# Nanobody designs against Nanohaloarchaea glycogen synthase

Target, glycogen synthase from Candidatus Nanohaloarchaea: MKILVISRKLSDGEDVSEYVKYLTSYLADAGHKVTLAIFEQDCSSEFSERVSVEVFSSKFDSEDFYNRTMMLNNRVKSILEEYDFDLVHANDWSTVSAGISVSGRQEIPLFMTLHSTENQRGFANKHSSSISEMEWKGVYNSEKVFVNNKKSINSVLDDLDAPRDKVKLIDPISDHWPEKVLKTYRKALNREEGCRSFISMISNL

Starting nanobody, numbered sequentially along the chain: DVQLQASGGGSVQAGGSLRLSCVASQNPVYIFRFGWYRQVPGSQRERVALIFAGITDYAGSVEGRFTISRDNAKNSIYLQMNNLKPEDSAVYYCRAERSKDYWGQGTQVTVSS

Computed backbone of the complex, before any changes:
Amino acid sequence: MKILVISRKLSDGEDVSEYVKYLTSYLADAGHKVTLAIFEQDCSSEFSERVSVEVFSSKFDSEDFYNRTMMLNNRVKSILEEYDFDLVHANDWSTVSAGISVSGRQEIPLFMTLHSTENQRGFANKHSSSISEMEWKGVYNSEKVFVNNKKSINSVLDDLDAPRDKVKLIDPISDHWPEKVLKTYRKALNREEGCRSFISMISNL
Amino acid sequence: DVQLQASGGGSVQAGGSLRLSCVASQNPVYIFRFGWYRQVPGSQRERVALIFAGITDYAGSVEGRFTISRDNAKNSIYLQMNNLKPEDSAVYYCRAERSKDYWGQGTQVTVSS
């Protein structure tokens, strides 16, 4: 499969970065073409020769964090000129706008990991309502939403009103957790291919 | 690919402390799940501690006595073992996981009563 993963930052020892590095390395080692799109690289370490890292940082220094994040999401669209993908996986609210756009433009399934929700983070930002809305849009547009722990399940179900059948607990401490992610990808692609084939067949009648 | 070298084992009296080290080469430690396992002859290896993505996990028999840690600059994983008991005597192995398992050669810990 040709897999796009989008994350905000690639940094040594940062929790989301470790998750993303581990998952993308696993997928690449399993023989998939993996592209990792990021807004900021704060490390020099290579973690896999087979993961293509695309950095979309720019000079939006005069904008607040939320507005800069939205502008950077818009720049990820340029990756569509070089690559096509079978699926896209966004990490947290900060990358979901790019994930939705790529999913819609290429007609591919979107997956999302919510490492935490804005409600779990205290809802104390002047943009918290907009951030929570982006989280909700990610849930709405995703084939599946991965969460790392039971607290995040409760927040996604209760605070974001997510359908239970969209939410999947994949604890990164558990054995074989990236294989569970990969199996979820494969299940969705088989469903999407079946649906497209059925629609095409009906259209020819 | 990663190569692991475990060290720091030895003999200690009950109530003592030891610090195990596992040095990785060829790849950074932070792209793997890391753990310490132990094996007594005639038994399967059991997981003692695990570290990944800001999360640590411990076997119930060692919780509160053992601490797993990581030093990215030294490309190393540690196990601080305090208040050691004779039942902690085993060969201790470090393990790195991604798509495959990579094991260190092990280091013997012997706790005398």
């Amino acid at each position: 499969m040709k897999i796009l993963v989008i994350s905000r930052k690639l940094s040594d020892g940062e929790d989301v970065s470790e998750y993303v590095k581990y998952l993308t390395s696993y997928l690449a080692d399993a023989g998939h073409k993996v592209t990792l799109a990021i807004f900021e690289q704060d490390c020099s370490s290579e973690f896999s020769e087979r993961v293509s890292v695309e950095v979309f940082s720019s000079k939006f220094d005069s904008e607040d964090f939320y507005n800069r994040t939205m502008m950077l999401n818009n720049r990820v669209k340029s990756i569509l000129e070089e690559y096509d993908f079978d699926l896209v996986h966004a990490n947290d609210w900060s990358t979901v706008s790019a994930g939705i756009s790529v999913s819609g433009r290429q007609e591919i399934p979107l997956f999302m990991t919510l490492h935490s929700t804005e409600n779990q983070r205290g809802f104390a930002n002047k943009h918290s309502s907009s951030i929570s809305e982006m989280e909700w849009k990610g849930v709405y547009n995703s084939e599946k939403v991965f969460v790392n722990n039971k607290k995040s399940i409760n927040s996604v179900l209760d605070d974001l009103d997510a359908p239970r059948d969209k939410v999947k607990l994949i604890d990164p401490i558990s054995d074989h957790w990236p294989e569970k992610v990969l199996k979820t990808y494969r299940k969705a692609l088989n469903r999407e291919e079946g649906c497209r084939s059925f629609i095409s067949m009906i259209s020819n009648l | 690919d990663v190569q692991l070298q475990a060290s720091g084992g030895g003999s200690v009296q009950a109530g003592g402390s030891l610090r195990l080290s596992c040095v990785a080469s060829q790849n950074p430690v932070y792209i793997f799940r890391f753990g310490w396992y132990r094996q007594v002859p005639g038994s399967q290896r059991e997981r003692v501690a695990l570290i990944f993505a800001g999360i640590t996990d411990y076997a119930g028999s060692v919780e509160g006595r053992f601490t797993i840690s990581r030093d990215n600059a030294k490309n190393s994983i540690y196990l601080q073992m305090n208040n050691l008991k004779p039942e902690d005597s085993a060969v201790y192995y470090c393990r790195a996981e991604r798509s495959k398992d990579y094991w260190g050669q092990g280091t013997q810990v012997t706790v005398s009563s």

All structures and outcomes here are model-based predictions, and none has been tested by experiment.

## CDR3 and CDR1 beside the target's Tyr22 and Asp29

With Ser99 to Val in CDR3, the binder was predicted to hold the target about as firmly. Serine had hydrogen-bonded to the target's Asp29 and rested against it. Valine, having no hydroxyl, kept only the packing, so that bond appeared dispensable. The starting sequence remained the working design.

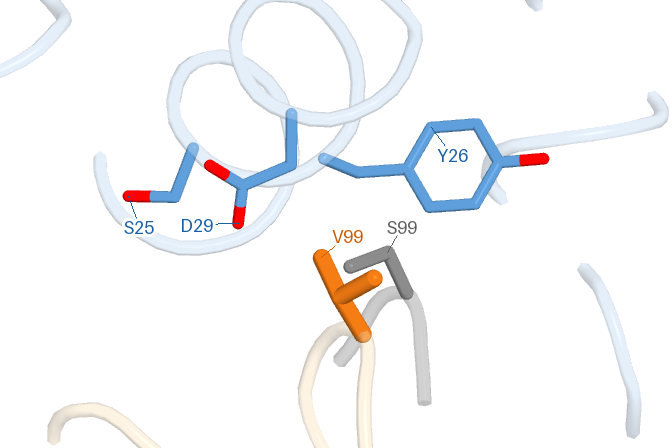
Ser99 to Val near the target's Ser25, Tyr26 and Asp29, with the old side chain gray, the new one orange and target residues blue. Each close-up shows one of several predicted models, with close polar atoms joined by dashes; the text goes by what most predictions agree on, which may be fewer bonds.

Phe32 to Leu in CDR1 was expected to leave binding roughly as it was. Phenylalanine had only grazed the target's Tyr22, whereas leucine lay against Glu18, Lys21 and Tyr22. The binder's Ala53 lost its backbone hydrogen bond to Glu18, perhaps offsetting the added packing. The substitution was not kept.

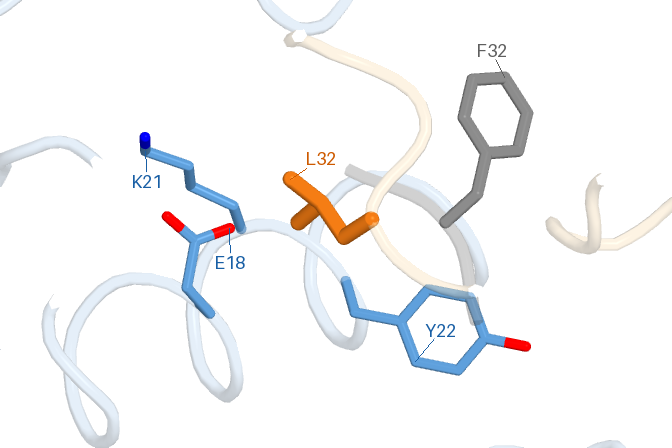
Phe32 to Leu beside the target's Glu18, Lys21 and Tyr22.

The Glu97 to Lys variant's predicted affinity decreased sharply. This CDR3 glutamate had made a backbone hydrogen bond with the target's Tyr22 while sitting near the like-charged Asp175. Reversing the charge might have relieved that repulsion, but no reliable bound structure emerged. One possibility is that lysine was unwelcome among the binder's own arginines.

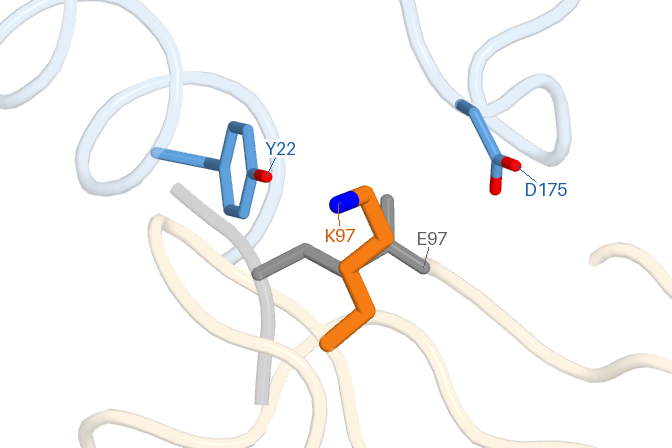
Glu97 to Lys with the target's Tyr22 and Asp175.

## CDR2 and position 33 around the target's Ile173

Leu50 to Tyr and Gly54 to His were evaluated together, and the resulting design was modelled as a far looser binder than the working design. In CDR2, Leu50 had packed against the target's Ile173, and the Gly54 backbone had hydrogen-bonded to Asp15. The variant could not be placed with confidence. Either larger side chain may have crowded the interface, but their effects could not be separated.

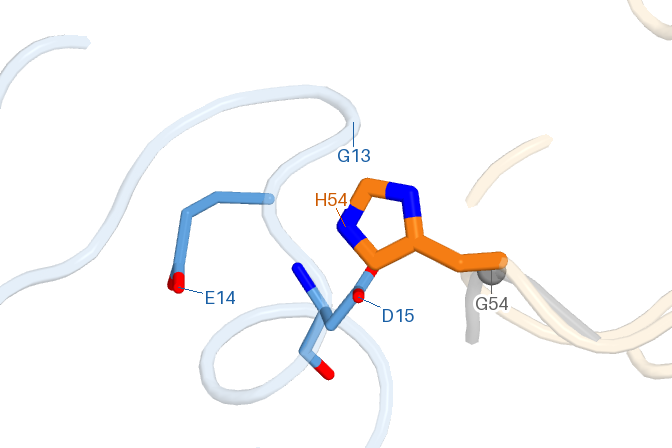
Gly54 to His near the target's Gly13, Glu14 and Asp15, with the variant laid onto the earlier design's pose.

The computed consequence of Arg33 to Phe was weakened binding. This CDR1 arginine had lain against the target's Tyr22 and Ile173, hydrogen-bonded to the backbone of Ile173 and Ser174, and formed a salt bridge with Asp175. A phenyl ring offers neither hydrogen-bond donors nor charge, which probably explains why no convincing complex was found.

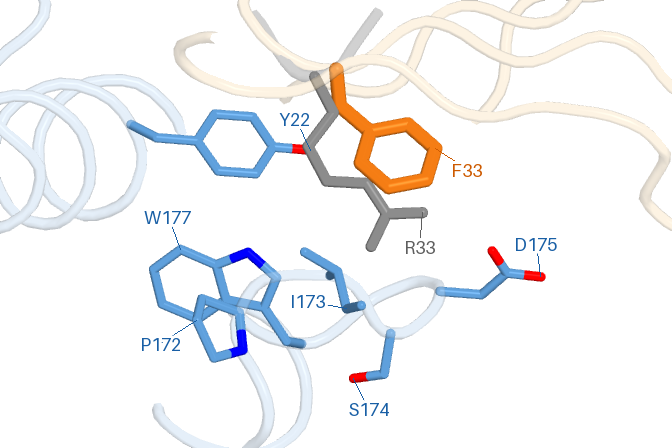
Arg33 to Phe with the target's Tyr22, Pro172 through Asp175, and Trp177.

Phe52 to Met was evaluated next, and the prediction was strongly unfavorable. The CDR2 ring had nestled among the target's Glu18, Tyr19, Tyr22, Pro172 and Trp177. Methionine is hydrophobic too, but its flexible chain presumably could not replace a flat ring in this largely aromatic pocket, and its binding mode was uncertain.

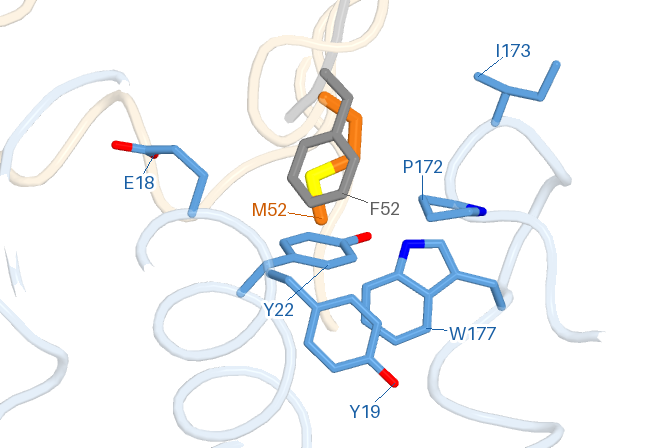
Phe52 to Met among the target's Glu18, Tyr19, Tyr22, Pro172, Ile173 and Trp177.

With Phe52 to Ile, the binder was predicted to hold the target much less firmly. The shorter, branched side chain also gave no dependable complex. Together, the two replacements suggested that the pocket needed the size and shape of a ring as well as hydrophobicity. The working design was still the starting sequence.

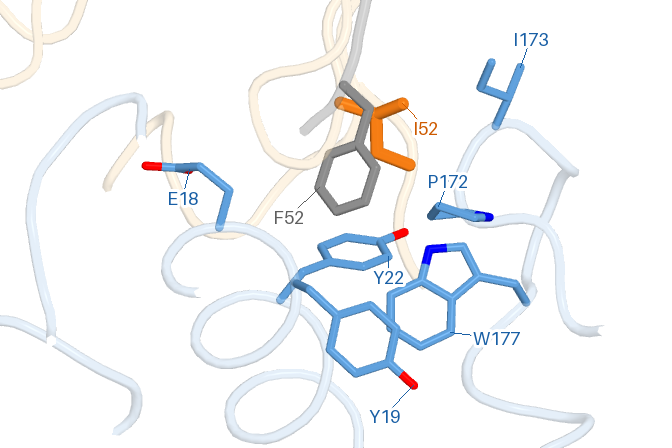
Phe52 to Ile among the target's Glu18, Tyr19, Tyr22, Pro172, Ile173 and Trp177.

## CDR1 from position 28 to position 33

Pro28 to Gly was expected to improve binding greatly. Proline had hardly reached the target's Ser45, and glycine made no lasting contact. The changes lay elsewhere: the binder's Arg33 gained packing against the target's Trp177, while Arg98 gained packing against Tyr26 and lost a hydrogen bond to the backbone of the target's Phe47. Freeing the backbone from proline's ring may have let CDR1 settle more comfortably. This became the working design.

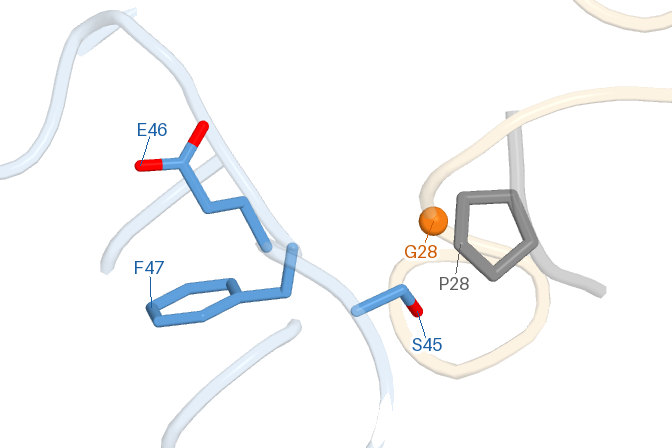
Pro28 to Gly near the target's Ser45, Glu46 and Phe47.

The predicted affinity of a design combining Arg33 to Gln with Asp57 to Tyr decreased. Glutamine kept the packing on the target's Tyr22 and backbone bonds to Pro172 and Ser174, but gave up arginine's contacts with Ile173, Asp175 and Trp177. In CDR2, Tyr57 lay against Ile173 as aspartate had. The target's Glu18 gained contacts with the binder's Tyr30 but lost its bonds to Ala53 and Arg70. Neither substitution could be blamed alone.

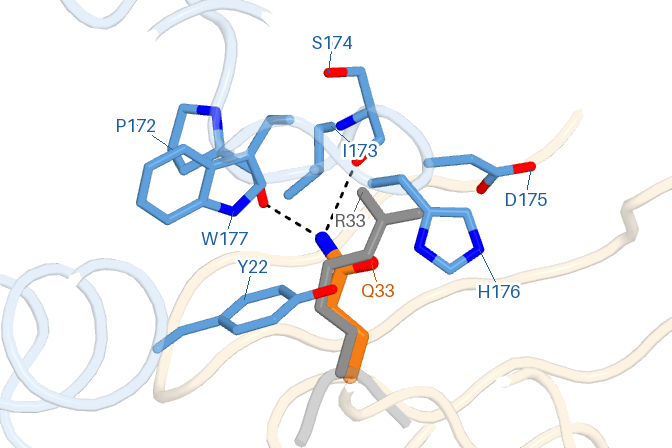
Arg33 to Gln with the target's Tyr22 and Pro172 through Trp177.

Arg33 to Trp gave what was modelled as a much looser binder than the working design, with no well-defined placement. Arginine had donated hydrogen bonds to the backbone of the target's Pro172, Ile173 and Ser174. A bulky, rigid indole with a single donor seemed poorly suited to serving all three.

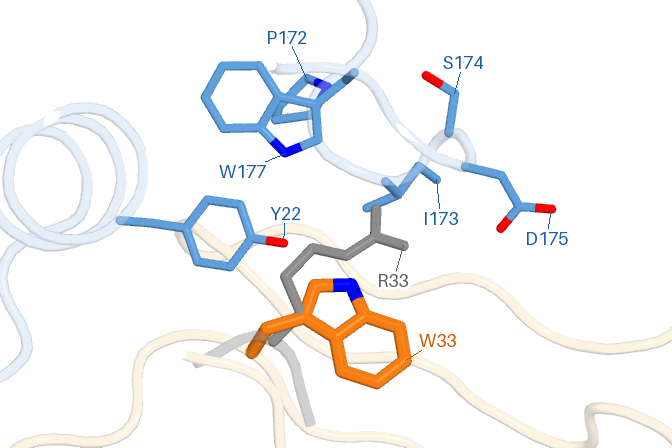
Arg33 to Trp near the target's Tyr22, Pro172 through Asp175, and Trp177, with the variant laid onto the earlier design's pose.

The computed consequence of Arg33 to Ser was greatly weakened binding, again without a trustworthy complex. Serine can hydrogen-bond, but it was probably too short to reach the target's loop or cover Tyr22. Removing bulk had fared no better than adding it.

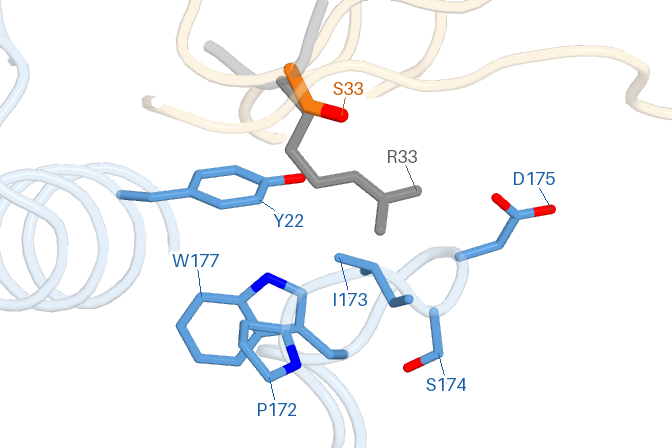
Arg33 to Ser with the target's Tyr22, Pro172 through Asp175, and Trp177.

Phe32 to Leu was evaluated again, now alongside Gly28, and the prediction was strongly unfavorable. Leucine packed against the target's Lys21 and Tyr22, where phenylalanine had only brushed Tyr22. Among several gains and losses elsewhere, the binder's Phe52 lost the target's Tyr19 and Arg33 lost Trp177. These shifts did not clearly explain so large a drop, but the earlier neutral result had not transferred to the altered loop.

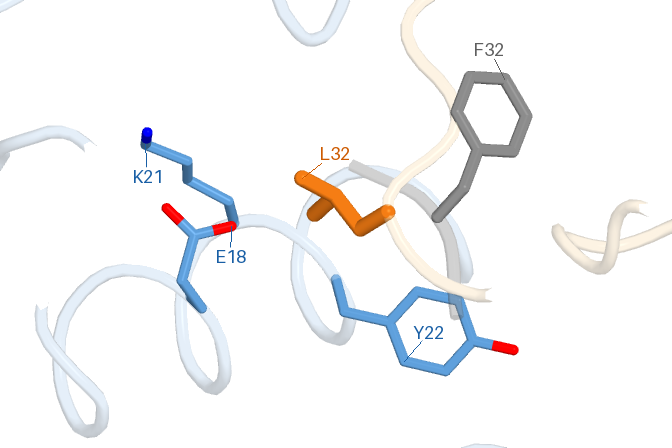
Phe32 to Leu beside the target's Glu18, Lys21 and Tyr22.

## The CDR3 tip and the CDR2 edge

With Arg98 to Tyr and Ser99 to Gly, the binder was predicted to hold the target far less firmly. Arg98 had stretched along the target's Tyr22, Ser25 and Tyr26 and formed a salt bridge with Asp29, which Ser99 also hydrogen-bonded. The pair removed both side-chain partners of Asp29, and no credible complex remained. Valine's earlier tolerance at 99 cast suspicion on the loss of arginine, although glycine could also have loosened the loop.

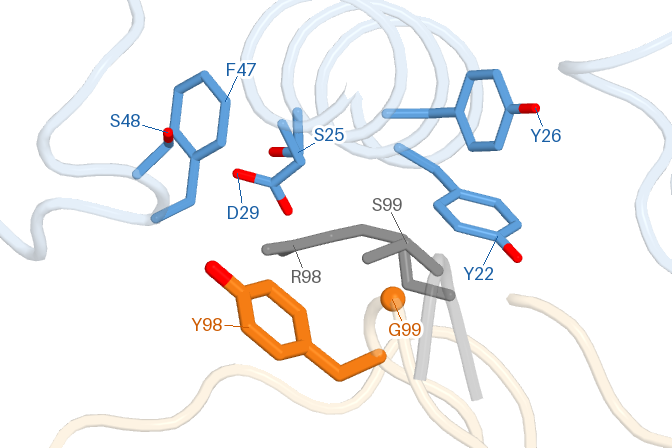
Arg98 to Tyr and Ser99 to Gly with the target's Tyr22, Ser25, Tyr26, Asp29, Phe47 and Ser48.

Ile55 to Gly was expected to weaken binding. Isoleucine had covered the target's Pro172 and Ile173, while glycine kept no stable contact, and the binder's Phe52 also lost its packing on Glu18. Uncovering that hydrophobic patch was the likely cost, despite some added packing by Tyr30 and Phe32. The working design still carried only the Gly28 substitution.

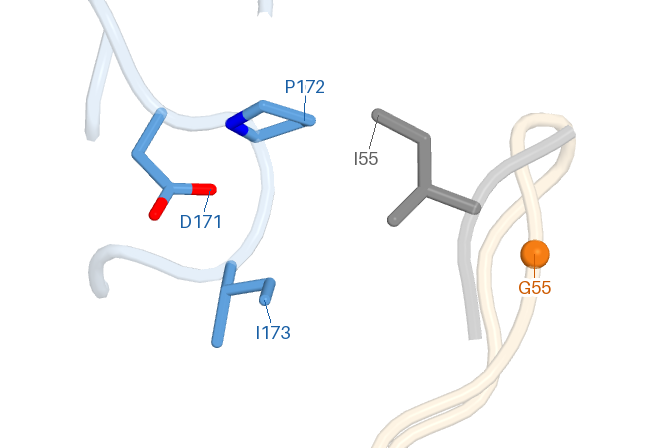
Ile55 to Gly beside the target's Asp171, Pro172 and Ile173.

## CDR1 facing the target's Lys21 and Phe47

The Ile31 to Leu variant's predicted affinity decreased steeply. Both isomers packed against the target's Lys21 and Phe47. However, the binder's Phe52 lost the target's Tyr19, Glu97 lost its hydrogen bond to Tyr22, and Arg98 lost Tyr26. Moving the side-chain branch away from the backbone may have shifted how the whole binder sat.

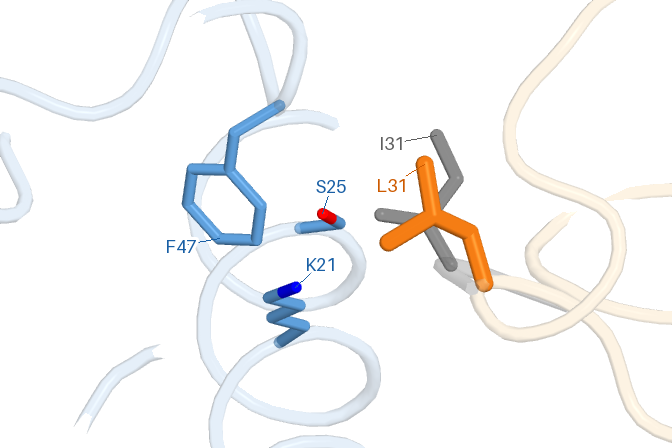
Ile31 to Leu with the target's Lys21, Ser25 and Phe47.

Ile31 to Thr produced what was modelled as a tighter binder than the working design. Threonine kept the contact with the target's Phe47 and let go of Lys21. The binder's Arg33 lost its packing on Trp177, and framework Arg47 lost its salt bridge with Asp175, so the contacts did not explain the gain. Threonine shares isoleucine's beta branch, which leucine lacks, and may have preserved the loop's shape with less bulk. Thr31 joined Gly28 in the working design.

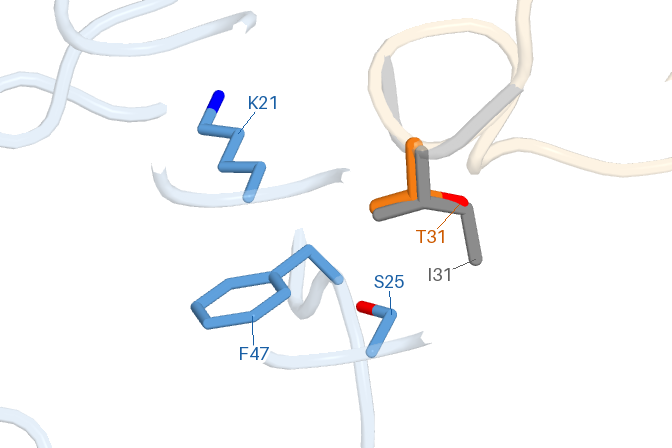
Ile31 to Thr with the target's Lys21, Ser25 and Phe47.

The computed consequence of Tyr30 to His was essentially preserved binding. Tyrosine had rested on the target's Asp12, whereas the smaller ring rested on Lys21, and the binder's Phe52 lost touch with Tyr19. This looked like an even trade of contacts, and the working design was left unchanged.

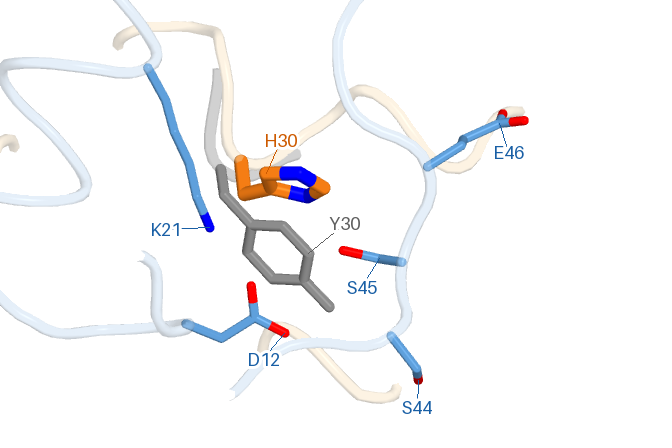
Tyr30 to His near the target's Asp12, Lys21, Ser44, Ser45 and Glu46.

Tyr30 to His was then evaluated together with Arg33 to Lys, and the prediction was favorable. Histidine again traded the target's Asp12 for Lys21. Lysine kept the packing on Tyr22 and all three backbone bonds to Pro172, Ile173 and Ser174, while giving up the Ile173 packing and the Asp175 salt bridge. The binder's Glu97 gained packing and a hydrogen bond with the target's His176, though it sat near Asp175, and Ile55 lost Pro172.

Because histidine alone had been neutral, the gain pointed to lysine, at least in this pairing. Its slim chain and three-donor amino group plausibly suited the loop's carbonyls. Both substitutions were carried forward.

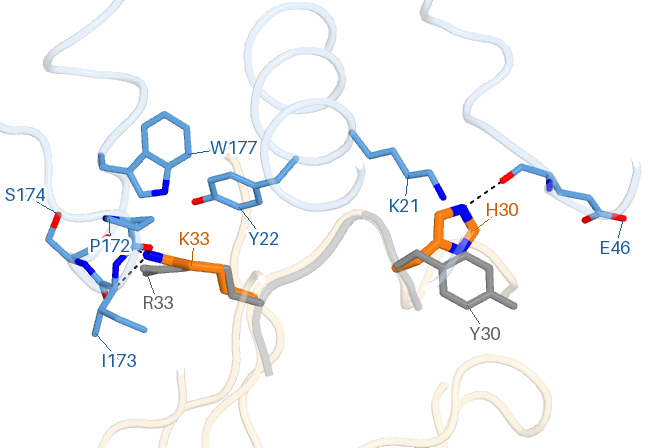
Arg33 to Lys and Tyr30 to His with the target's Lys21, Tyr22, Glu46, Pro172, Ile173, Ser174 and Trp177.

## The whole complex

The best design combined Pro28 to Gly, Tyr30 to His, Ile31 to Thr and Arg33 to Lys, all in CDR1. It was predicted to bind far better than the starting nanobody, with a confidently modelled interface.

Final sequence: DVQLQASGGGSVQAGGSLRLSCVASQNGVHTFKFGWYRQVPGSQRERVALIFAGITDYAGSVEGRFTISRDNAKNSIYLQMNNLKPEDSAVYYCRAERSKDYWGQGTQVTVSS

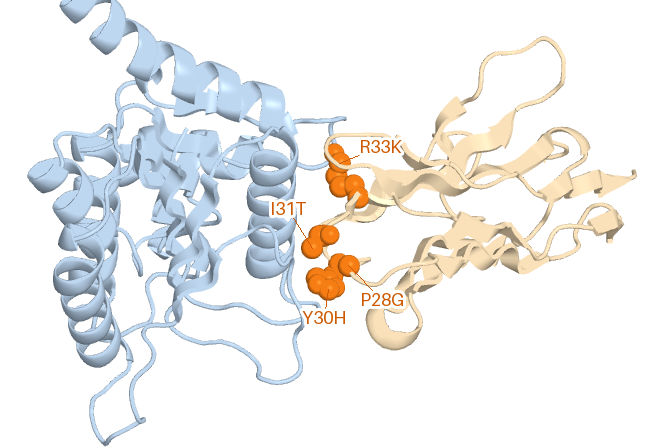
The final complex, with the target pale blue, the binder pale orange and the side chains that differ from the start as orange spheres.

## What the target wants from a binder

The predictions favored an aromatic ring at binder position 52, in the pocket formed by the target's Glu18, Tyr19, Tyr22, Pro172 and Trp177. At 33 they favored a long, positive hydrogen-bond donor reaching the backbone of the target's Pro172 through Ser174. Lysine served without a salt bridge to Asp175, which paired with the binder's Arg95 in the final model.

They also favored keeping the binder's Leu50 and Ile55 over the target's Ile173, Glu97 beside Tyr22, and Arg98 along the helix to Asp29, although 50 and 98 were changed only in pairs. CDR1 did best with flexible glycine at 28 and small, beta-branched threonine at 31. Positions 30 and 99 each tolerated a replacement.

The predictions argued against aliphatic side chains at 52, aromatic or short ones at 33, lysine at 97, glycine at 55, and enlarging 50 and 54 together. Leucine was disfavored at 31 and, once Gly28 was present, at 32.